The binder covered a mostly helical surface of the Hpt domain-containing protein from Methanolobus vulcani. The patch ran along the C-terminal helix, where acidic and hydrophobic side chains lay side by side, and extended to a neighbouring helix and a loop near the N-terminus. All structures and binding effects reported here came from prediction, not measurement.

Target sequence: MLMQTEKTENSSLTADQTHTEPLIFDREALFRQTQNNVNLVQKLIVIYQEEMSKSLNELRTYVQIKDYDKISSCAHNVKGASANMGCMALSCTAAKMQEAAIKCQYDTTFNTLSEMEMQYDILLNYIGEI

Starting antibody Fv: VH: EVQLVESGGGLVQPGGSLRLSCAASEFTIGNFGMSWVRQAPGKGLEWVSVIFKRGSTAYADSVKGRFTISRDNSKNTLYLQMNSLRAEDTGVYYCARWDLSPLDYWGQGTLVTVSS VL: DIQMTQSPSSLSASVGDRVTITCQASQDIQNLLNWYQQKPGKAPKLLIFDATKLQTGVPSRFSASGSGTDFTFTISSLQPEDIATYYCHQVFKLPLTFGQGTRLEIK

The predicted pose of the binder on its target:
Amino acid sequence: MLMQTEKTENSSLTADQTHTEPLIFDREALFRQTQNNVNLVQKLIVIYQEEMSKSLNELRTYVQIKDYDKISSCAHNVKGASANMGCMALSCTAAKMQEAAIKCQYDTTFNTLSEMEMQYDILLNYIGEI
Amino acid sequence: EVQLVESGGGLVQPGGSLRLSCAASEFTIGNFGMSWVRQAPGKGLEWVSVIFKRGSTAYADSVKGRFTISRDNSKNTLYLQMNSLRAEDTGVYYCARWDLSPLDYWGQGTLVTVSS
Amino acid sequence: DIQMTQSPSSLSASVGDRVTITCQASQDIQNLLNWYQQKPGKAPKLLIFDATKLQTGVPSRFSASGSGTDFTFTISSLQPEDIATYYCHQVFKLPLTFGQGTRLEIK
């Protein structure tokens, strides 16, 4: 909640895109998509956490063995699931992972996985409050 | 209470190697990320490396290719293998726990001195 | 890499004074900033996380505010045990980076 108000406070000073970084968690979008149904949101969060934990474990393995087809497929699923949950930073990073896998760029897939791990840990702080 | 105890520091010549250990108690390191942070004498803090709970790693550019972070969950111990050491690697090395708020608990550090 | 700039680099204050330290990030880091206290010869200790939240056990004279790129750390009434170097630290993106530190002394 506090993070989303930051964007508004800075807009009057410059024409620059001061909030171009994707949100870790867009709470408003998720609640809007679920028509403010708190019980549904909480269930979706549990499901998303289970799927993300599984996906991050799988991605670690696929990056280690350089299985770019499976990296791409797994990253595609993470991108979609994260966008649906308002987790735009993870969705954008998963898109970067997918693109790197298509190009067979090992170093990029390795570094991007660490970005996803960090973003997911940050995300857990936000959704733990719901 | 969470405790982290570093060891393995010492005096080493440039080009040499050291392995640092960080023993953890009162929590299971496999359930968290763990990080190394260093501090040159009289200087500020510099993040060195992290290992996430799923095993993914990341390194500062200044140590990539020379340092390796690892852990042994059966010994509840974090390691930093430091190879090709340089004078600028001199400093106190802290291990720190990477929880949801990164670097929430720190050890007391171990001194590494790289000198001819 | 995200650069963190602290001001001032050092300051001296009397017991009971209000002390303010600022930290500026080179890009928007939302609220993902921590404040650490490091007493001489000791490891850093987390005081403030998520820009404004006090860590458990931290006295209420410590507070912090800010978001985006500009952050402020305040000690409302300085105590003798607050002699330390204080660091801001962004936890938004790897590599993690720290401010250069602010050395606080008692007059």
């Amino acid at each position: 909640m506090l993070m989303q108000t930051e964007k508004t406070e800075n807009s009057s000073l410059t024409a620059d895109q001061t909030h171009t970084e994707p949100l870790i968690f867009d709470r408003e979008a998720l609640f809007r998509q679920t028509q403010n149904n708190v019980n549904l949101v909480q269930k979706l969060i549990v499901i998303y956490q289970e799927e993300m934990s599984k996906s991050l474990n799988e991605l670690r393995t696929y990056v280690q063995i350089k299985d770019y087809d499976k990296i791409s497929s797994c990253a595609h699923n993470v991108k979609g699931a994260s966008a649906n949950m308002g987790c735009m930073a993870l969705s954008c990073t998963a898109a970067k992972m997918q693109e790197a896998a298509i190009k067979c760029q090992y170093d990029t897939t390795f570094n991007t996985l660490s970005e996803m791990e960090m973003q997911y840990d940050i995300l857990l702080n936000y959704i733990g409050e719901i | 209470e969470v405790q982290l105890v570093e060891s393995g520091g010492g005096l080493v010549q440039p080009g040499g190697s050291l392995r640092l250990s960080c023993a953890a108690s009162e929590f299971t390191i496999g359930n968290f990320g763990m990080s190394w942070v260093r501090q040159a004498p009289g200087k500020g803090l510099e993040w060195v490396s992290v290992i996430f709970k799923r095993g993914s790693t990341a390194y500062a550019d200044s140590v990539k290719g020379r340092f390796t972070i690892s852990r042994d969950n059966s010994k509840n111990t974090l390691y930093l293998q430091m190879n090709s050491l340089r004078a600028e690697d001199t400093g106190v090395y802290y291990c720190a726990r990477w929880d949801l708020s990164p670097l929430d608990y720190w050890g007391q550090g171990t001194l590494v001195t790289v000198s001819s | 890499d995200i650069q963190m700039t602290q001001s001032p680099s050092s300051l001296s204050a009397s017991v009971g004074d209000r002390v303010t330290i600022t930290c500026q990030a080179s890009q928007d880091i939302q609220n993902l900033l921590n404040w650490y206290q490091q007493k001489p010869g000791k490891a850093p200790k987390l005081l403030i996380f998520d820009a404004t939240k006090l860590q458990t056990g931290v006295p209420s004279r410590f507070s912090a505010s800010g978001s985006g790129t500009d952050f402020t750390f305040t000690i409302s009434s300085l105590q003798p045990e607050d002699i330390a170097t204080y660091y801001c630290h962004q936890v938004f993106k790897l590599p993690l980076t720290f401010g250069q530190g602010t050395r606080l002394e008692i007059k």

Residues are numbered sequentially along each chain. Those marked heavy or light belong to the binder, and all others to the target. Initially, CDR-H2 lay over Ser114 and Glu117, CDR-H3 met Met118, Asp121, Leu124 and Asn125, and the light chain reached from Glu21 to Glu129. Each mutant was built from and compared with the incumbent, the best design up to that point.

## Mutant 1

With heavy Lys53Arg and light Phe92Tyr, predicted binding weakened sharply. Heavy Lys53 had made no stable target contact, while light Phe92 had rested against Glu21. Both substitutions were conservative, yet the mutant could not be placed reliably on the target, and the contacts did not explain the loss.

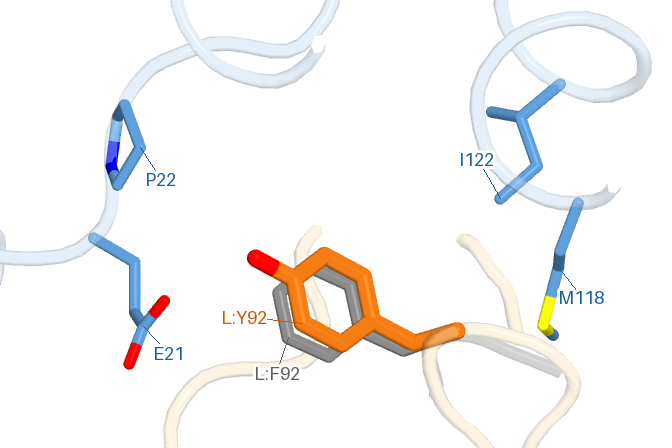
Light Phe92Tyr overlaid on the incumbent's pose, with the old side chain gray, the new one orange, and target Glu21, Pro22, Met118 and Ile122 blue. The close-ups each come from a single predicted structure, whose polar contacts are dashed; the text counts only contacts that most of the models share.

## Mutant 2

The binder bearing heavy Lys53Arg and heavy Asp99Val was predicted to engage the target far less tightly than the incumbent. Neither original residue had touched the target consistently, and no dependable binding mode emerged. Replacing an aspartate with a branched, nonpolar valine may have reshaped CDR-H3, although neither substitution was tested alone.

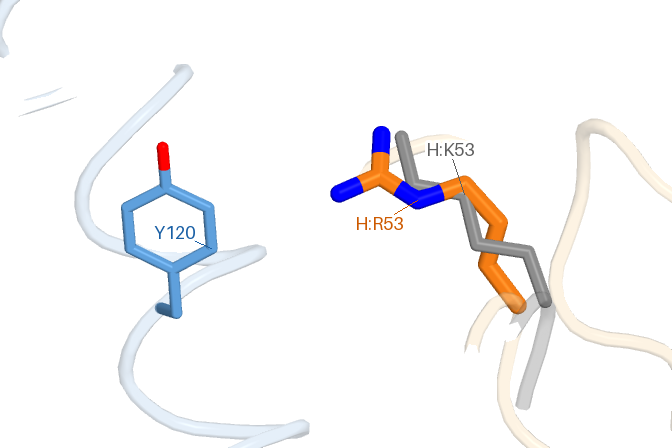
Heavy Lys53Arg overlaid on the incumbent's pose, with target Tyr120.

## Mutant 3

When the binder took on heavy Phe52Ala and light Leu32Met, its modelled engagement was severely impaired. Heavy Phe52 had covered Ser114, Glu117 and Met118, and light Leu32 had lain against Ile122. The new contacts were unresolved, but alanine would probably leave much of the ring's space empty.

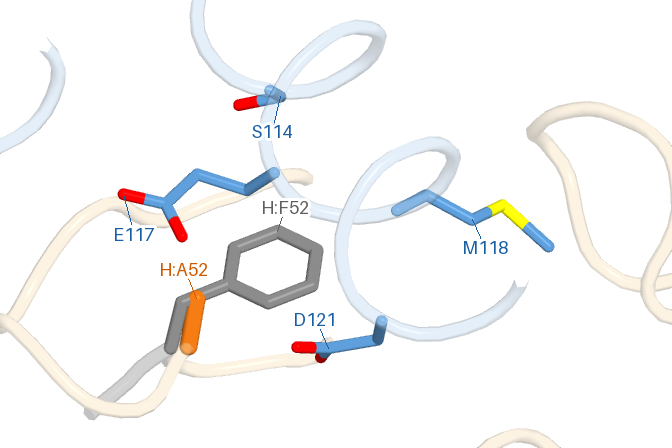
Heavy Phe52Ala overlaid on the incumbent's pose, with target Ser114, Glu117, Met118 and Asp121.

## Mutant 4

For heavy Ser56Asp and light Asn31Ser, computed binding got much worse. Heavy Ser56 had contacted Leu113, and light Asn31 had hydrogen-bonded to Tyr126. The mutant's placement was uncertain. Nearby Glu117 may have repelled the aspartate, and the shorter serine may not have reached Tyr126.

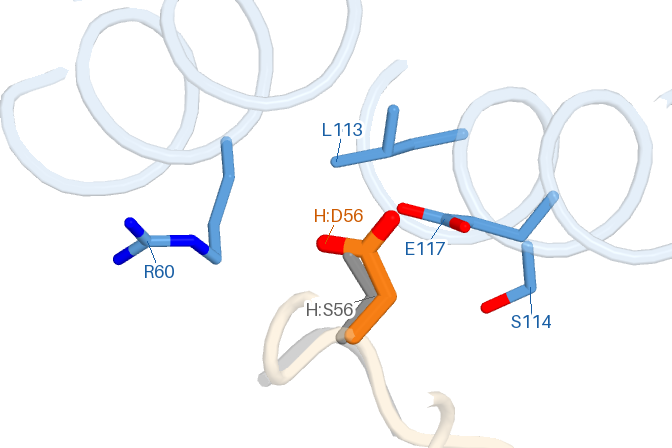
Heavy Ser56Asp overlaid on the incumbent's pose, with target Arg60, Leu113, Ser114 and Glu117.

## Mutant 5

With heavy Phe52Arg and heavy Thr57Asn, predicted binding fell steeply, and no reliable complex was obtained. A flexible, charged arginine was probably a poor replacement for the ring over Ser114, Glu117 and Met118. Heavy Thr57 had bonded to Ser114 through its backbone, so the effect of changing its side chain was less clear.

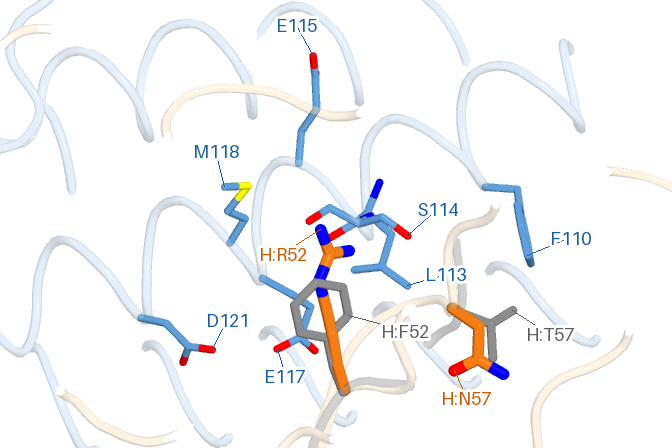
Heavy Phe52Arg and heavy Thr57Asn overlaid on the incumbent's pose, with target residues including Ser114, Glu117 and Met118.

## Mutant 6

The binder bearing heavy Ser56Thr and light Lys93Tyr was expected to hold the target far less tightly than the incumbent. Heavy Ser56 had sat against Leu113, whereas light Lys93 had only grazed Glu21 and Met118. Added bulk or the loss of a positive charge near Glu21 could have been responsible, but the model was too uncertain to tell.

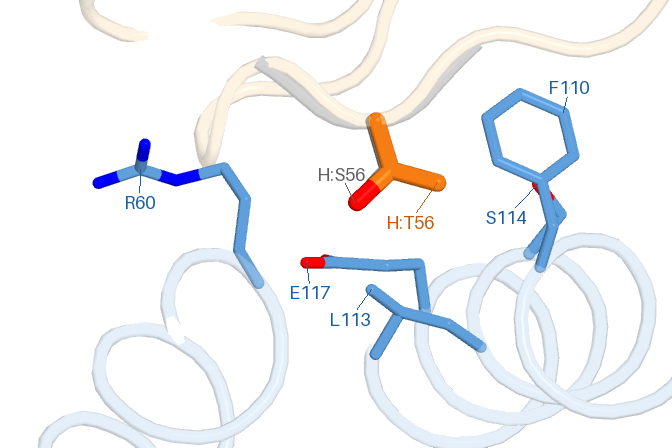
Heavy Ser56Thr overlaid on the incumbent's pose, with target residues including Leu113, Ser114 and Glu117.

## Mutant 7

When the binder took on light Asn31Gly, light Phe92Leu and light Leu94Phe, its predicted engagement was greatly impaired. Glycine removed the side chain that had bonded to Tyr126, and leucine replaced the ring against Glu21. Phenylalanine may have crowded Ser114 and Met118, where light Leu94 had fitted, though no trustworthy pose was available to show this. The starting design remained the incumbent.

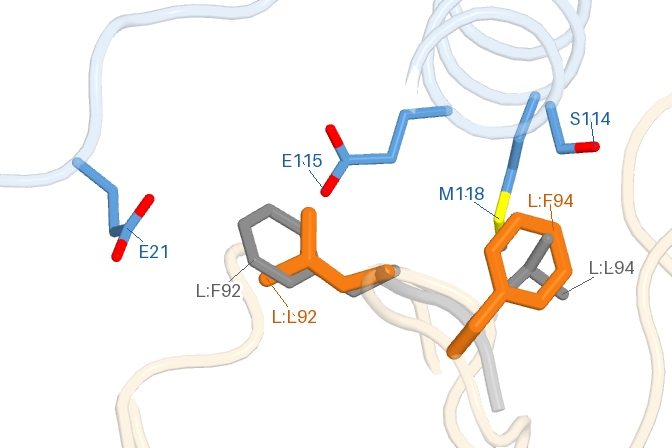
Light Leu94Phe and light Phe92Leu overlaid on the incumbent's pose, with target Glu21, Ser114, Glu115 and Met118.

## Mutant 8

For heavy Trp98Arg and heavy Leu100Gly, computed binding got much better, and both were carried forward. Heavy Trp98 had packed against Met118 and hydrogen-bonded to Asp121, while heavy Leu100 had covered Leu124 and Asn125. Their replacements only brushed the helix.

Elsewhere, heavy Lys53 gained a salt bridge to Asp121 and light Leu32 reached Ile24, although packing was lost between heavy Arg54 and Asn57 and between light Leu96 and Met118. Removing hydrophobic bulk from CDR-H3 may have let the surrounding loops settle more favorably.

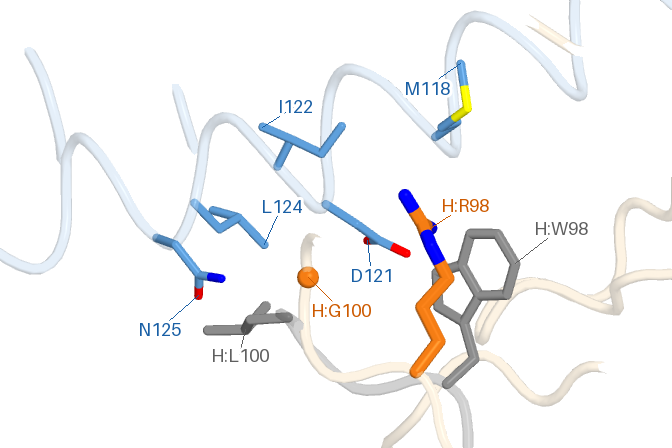
Heavy Leu100Gly and heavy Trp98Arg, with target Met118, Asp121, Ile122, Leu124 and Asn125.

## Mutant 9

With heavy Arg54Ile and heavy Ser56Asn, predicted binding weakened greatly. Isoleucine kept contact with Leu56 and Glu117 but lacked the arginine's hydrogen bonds to Ser53, Asn57 and Glu117. Asparagine bonded to Ser114 and the Phe110 backbone, whereas the serine had bonded to Glu117. The bridge from heavy Lys53 to Asp121 also disappeared, suggesting that CDR-H2 had loosened its hold on both acidic residues.

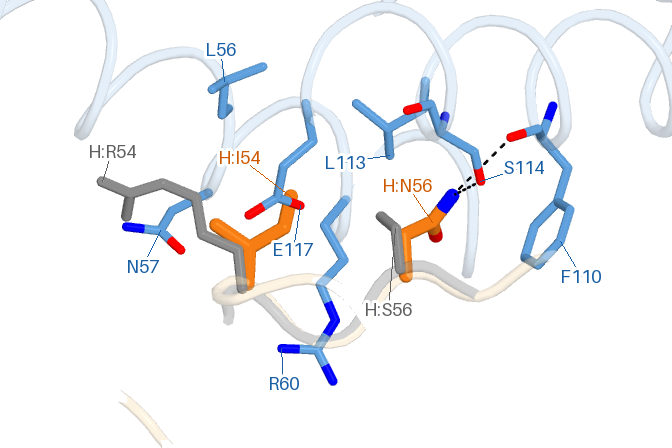
Heavy Arg54Ile and heavy Ser56Asn, with target residues including Leu56, Phe110, Ser114 and Glu117.

## Mutant 10

The binder bearing heavy Arg54Ser, heavy Arg98Lys and light Asp28Ala was predicted to engage far less tightly than the incumbent. Heavy Arg98 and light Asp28 had made only marginal contacts, whereas heavy Arg54 had bonded to Ser53 and Asn57 and lain against Leu56 and Glu117. Serine was plausibly too small for that site, but the mutant could not be positioned with confidence.

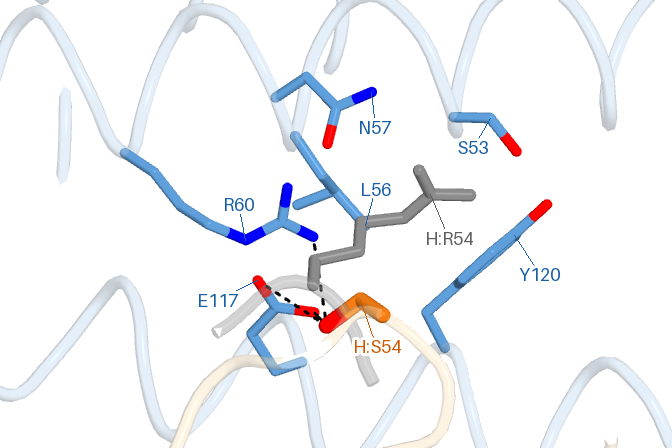
Heavy Arg54Ser, with target residues including Ser53, Leu56, Asn57 and Glu117.

## Mutant 11

When the binder took on heavy Asp99Glu and light Leu32Phe, its modelled engagement was impaired. The glutamate lost the aspartate's faint contact with Asn125, while the phenylalanine kept Ile24 and Ile122 and added Tyr126. Asp121 switched partners from heavy Lys53 to heavy Arg98, and Met118 from light Leu94 to light Leu96. These shifts may have cost more than the larger ring supplied.

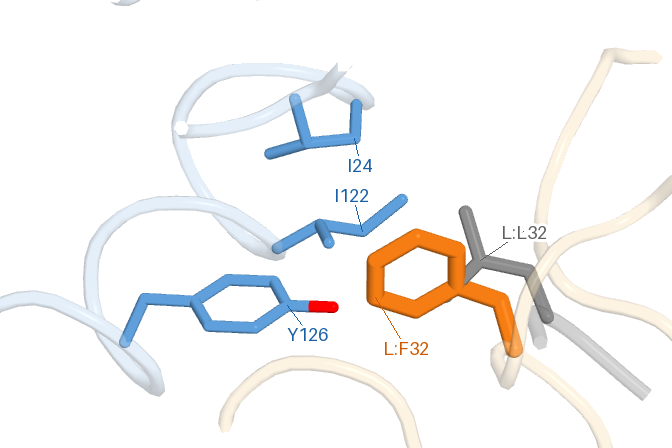
Light Leu32Phe, with target Ile24, Ile122 and Tyr126.

## Mutant 12

For heavy Arg54Leu and light Phe92Tyr, computed binding got better, and this mutant became the incumbent. Leucine gave up the hydrogen bonds to Ser53 and Asn57 but nestled against Leu56, Glu117 and Tyr120, keeping its backbone bonds to Arg60 and Glu117. The backbones of heavy Gly55 and heavy Ser56 gained bonds to Glu117, and that serine also bonded to Arg60.

Leucine may have suited this partly nonpolar site while allowing a loop shape that the beta-branched isoleucine did not. Light Tyr92 added a hydrogen bond to Glu21, so either substitution could have contributed.

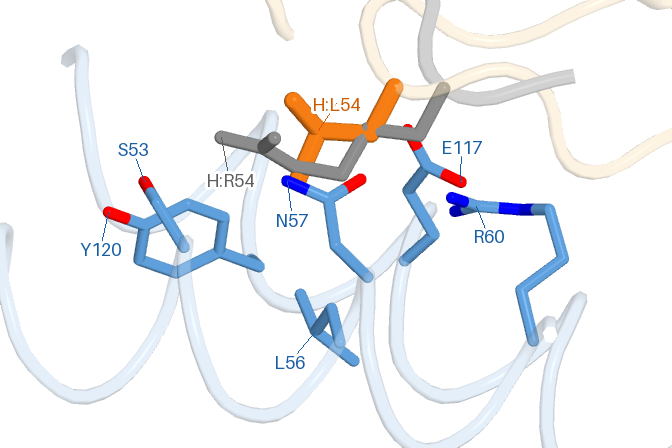
Heavy Arg54Leu, with target residues including Leu56, Arg60, Glu117 and Tyr120.

## Mutant 13

With heavy Lys53Arg, light Tyr92His and light Leu96Val, predicted binding improved, and all three were retained. In the incumbent, heavy Lys53 had only skimmed Glu117 and Asp121, whereas arginine formed a salt bridge with Asp121. Light His92 stayed against Glu21 without the tyrosine's hydrogen bond, and light Val96, like the leucine, scarcely met Met118.

Light Lys93 gained a salt bridge to Glu21 and heavy Arg98 settled onto Met118, while heavy Ser56 lost its bond to Arg60. Heavy Lys53Arg had also appeared in two much poorer mutants, so its value probably depended on the accompanying residues.

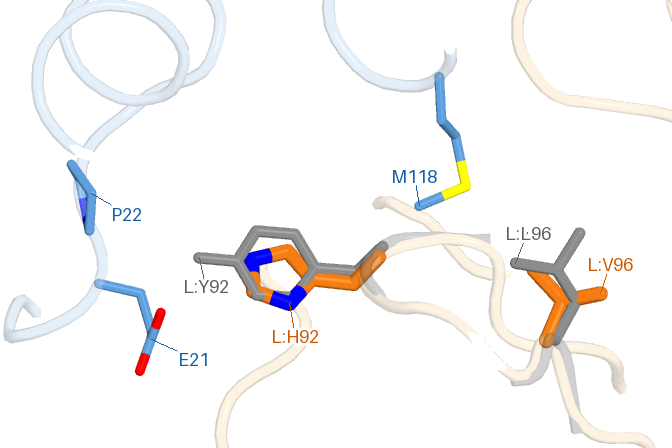
Light Tyr92His and light Leu96Val, with target Glu21, Pro22 and Met118.

## Mutant 14

The binder bearing heavy Arg53Asn and heavy Gly100Asn was expected to engage less tightly than the incumbent. The short, neutral heavy Asn53 could not keep the salt bridge to Asp121. Heavy Arg98 took it over and left Met118. Heavy Asn100 made fuller contact with Asp121 and Asn125 than glycine had, but the backbone bond from heavy Asp99 to Asn125 was lost. As in mutant 11, reaching Asp121 from CDR-H3 appeared not to compensate.

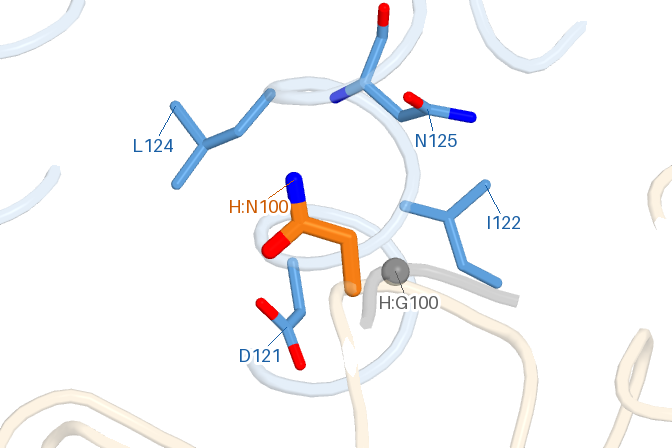
Heavy Gly100Asn, with target Asp121, Ile122, Leu124 and Asn125.

## Mutant 15

When the binder took on heavy Gly100Arg and light Lys93Arg, its predicted engagement was roughly preserved, and the incumbent was kept. Heavy Arg100 lay along Leu124 and Asn125 and hydrogen-bonded to the latter, perhaps offsetting the lost backbone bond from heavy Asp99. Light Arg93 reproduced both the lysine's salt bridge to Glu21 and its proximity to the like-charged Lys96.

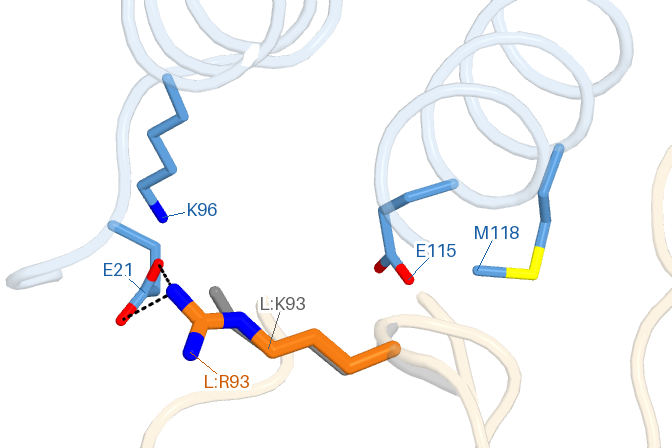
Light Lys93Arg, with target Glu21, Lys96, Glu115 and Met118.

## Mutant 16

For heavy Ser56His and heavy Ala58Tyr, computed binding got worse. Histidine kept a hydrogen bond to Glu117 and extended to Leu56, Asn57 and Arg60. Tyrosine bonded to Arg60 and covered Phe110, Ser114 and Glu117, where alanine had hardly reached Ser114. However, heavy Phe52 came off Ser114, and backbone bonds from heavy Leu54 to Arg60 and from heavy Gly55 and heavy position 56 to Glu117 disappeared. The larger side chains probably displaced a closely fitted loop.

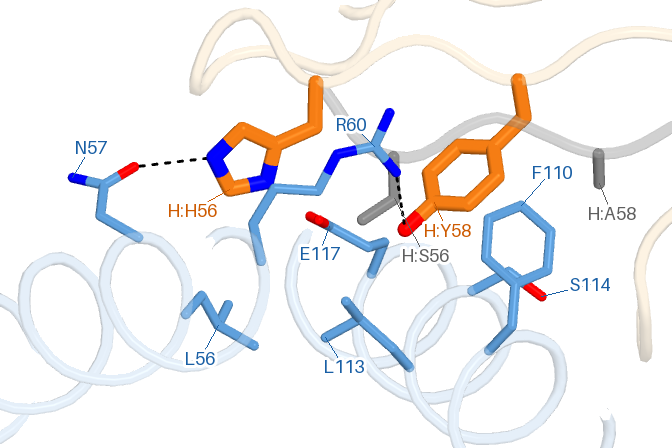
Heavy Ser56His and heavy Ala58Tyr, with target residues including Asn57, Arg60, Phe110, Ser114 and Glu117.

## Final design and target preferences

Mutant 13 was the best design overall, with predicted binding far better than at the start. It carried Lys53Arg, Arg54Leu, Trp98Arg and Leu100Gly in the heavy chain, and Phe92His and Leu96Val in the light chain.

Final sequence: VH: EVQLVESGGGLVQPGGSLRLSCAASEFTIGNFGMSWVRQAPGKGLEWVSVIFRLGSTAYADSVKGRFTISRDNSKNTLYLQMNSLRAEDTGVYYCARRDGSPLDYWGQGTLVTVSS VL: DIQMTQSPSSLSASVGDRVTITCQASQDIQNLLNWYQQKPGKAPKLLIFDATKLQTGVPSRFSASGSGTDFTFTISSLQPEDIATYYCHQVHKLPVTFGQGTRLEIK

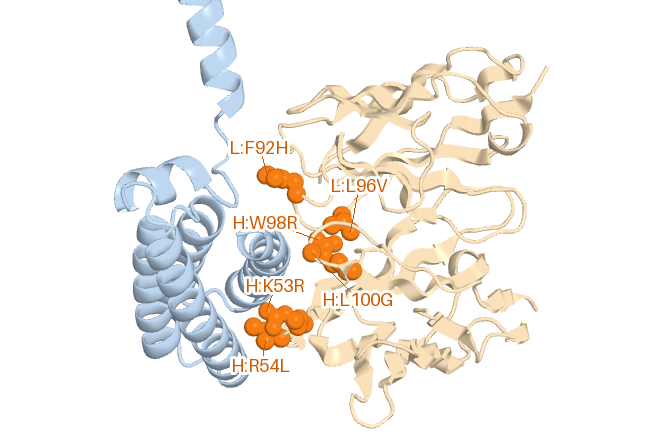
The final complex, with the target pale blue, the binder pale orange, and side chains that differ from the start as orange spheres.

Because substitutions were always combined, preferences at single positions remained inferences. The predictions favored a CDR-H2 fitted closely around Glu117, with an aromatic ring at heavy 52 over Met118, a long cation at heavy 53 for Asp121, leucine at heavy 54 against Leu56 and Tyr120, and a small, hydrogen-bonding serine at heavy 56. In CDR-H3, they favored heavy Arg98 with heavy Gly100, although arginine was tolerated at the latter position, and heavy Asp99 bonded to Asn125.

On the light chain, the favored design placed aliphatic side chains at light 32 and light 94 against Ile24, Ile122 and Met118, and met Glu21 with a ring at light 92 and a cation at light 93. Light Asn31 and light Lys53 supplied polar partners for Tyr126 and Glu129.

The predictions disfavored combinations that removed the ring at heavy 52, enlarged heavy 56, or shifted the Asp121 salt bridge to heavy 98. Additional contacts were a poor guide to predicted binding when they came at the expense of CDR-H2's hold on Glu117 and Asp121.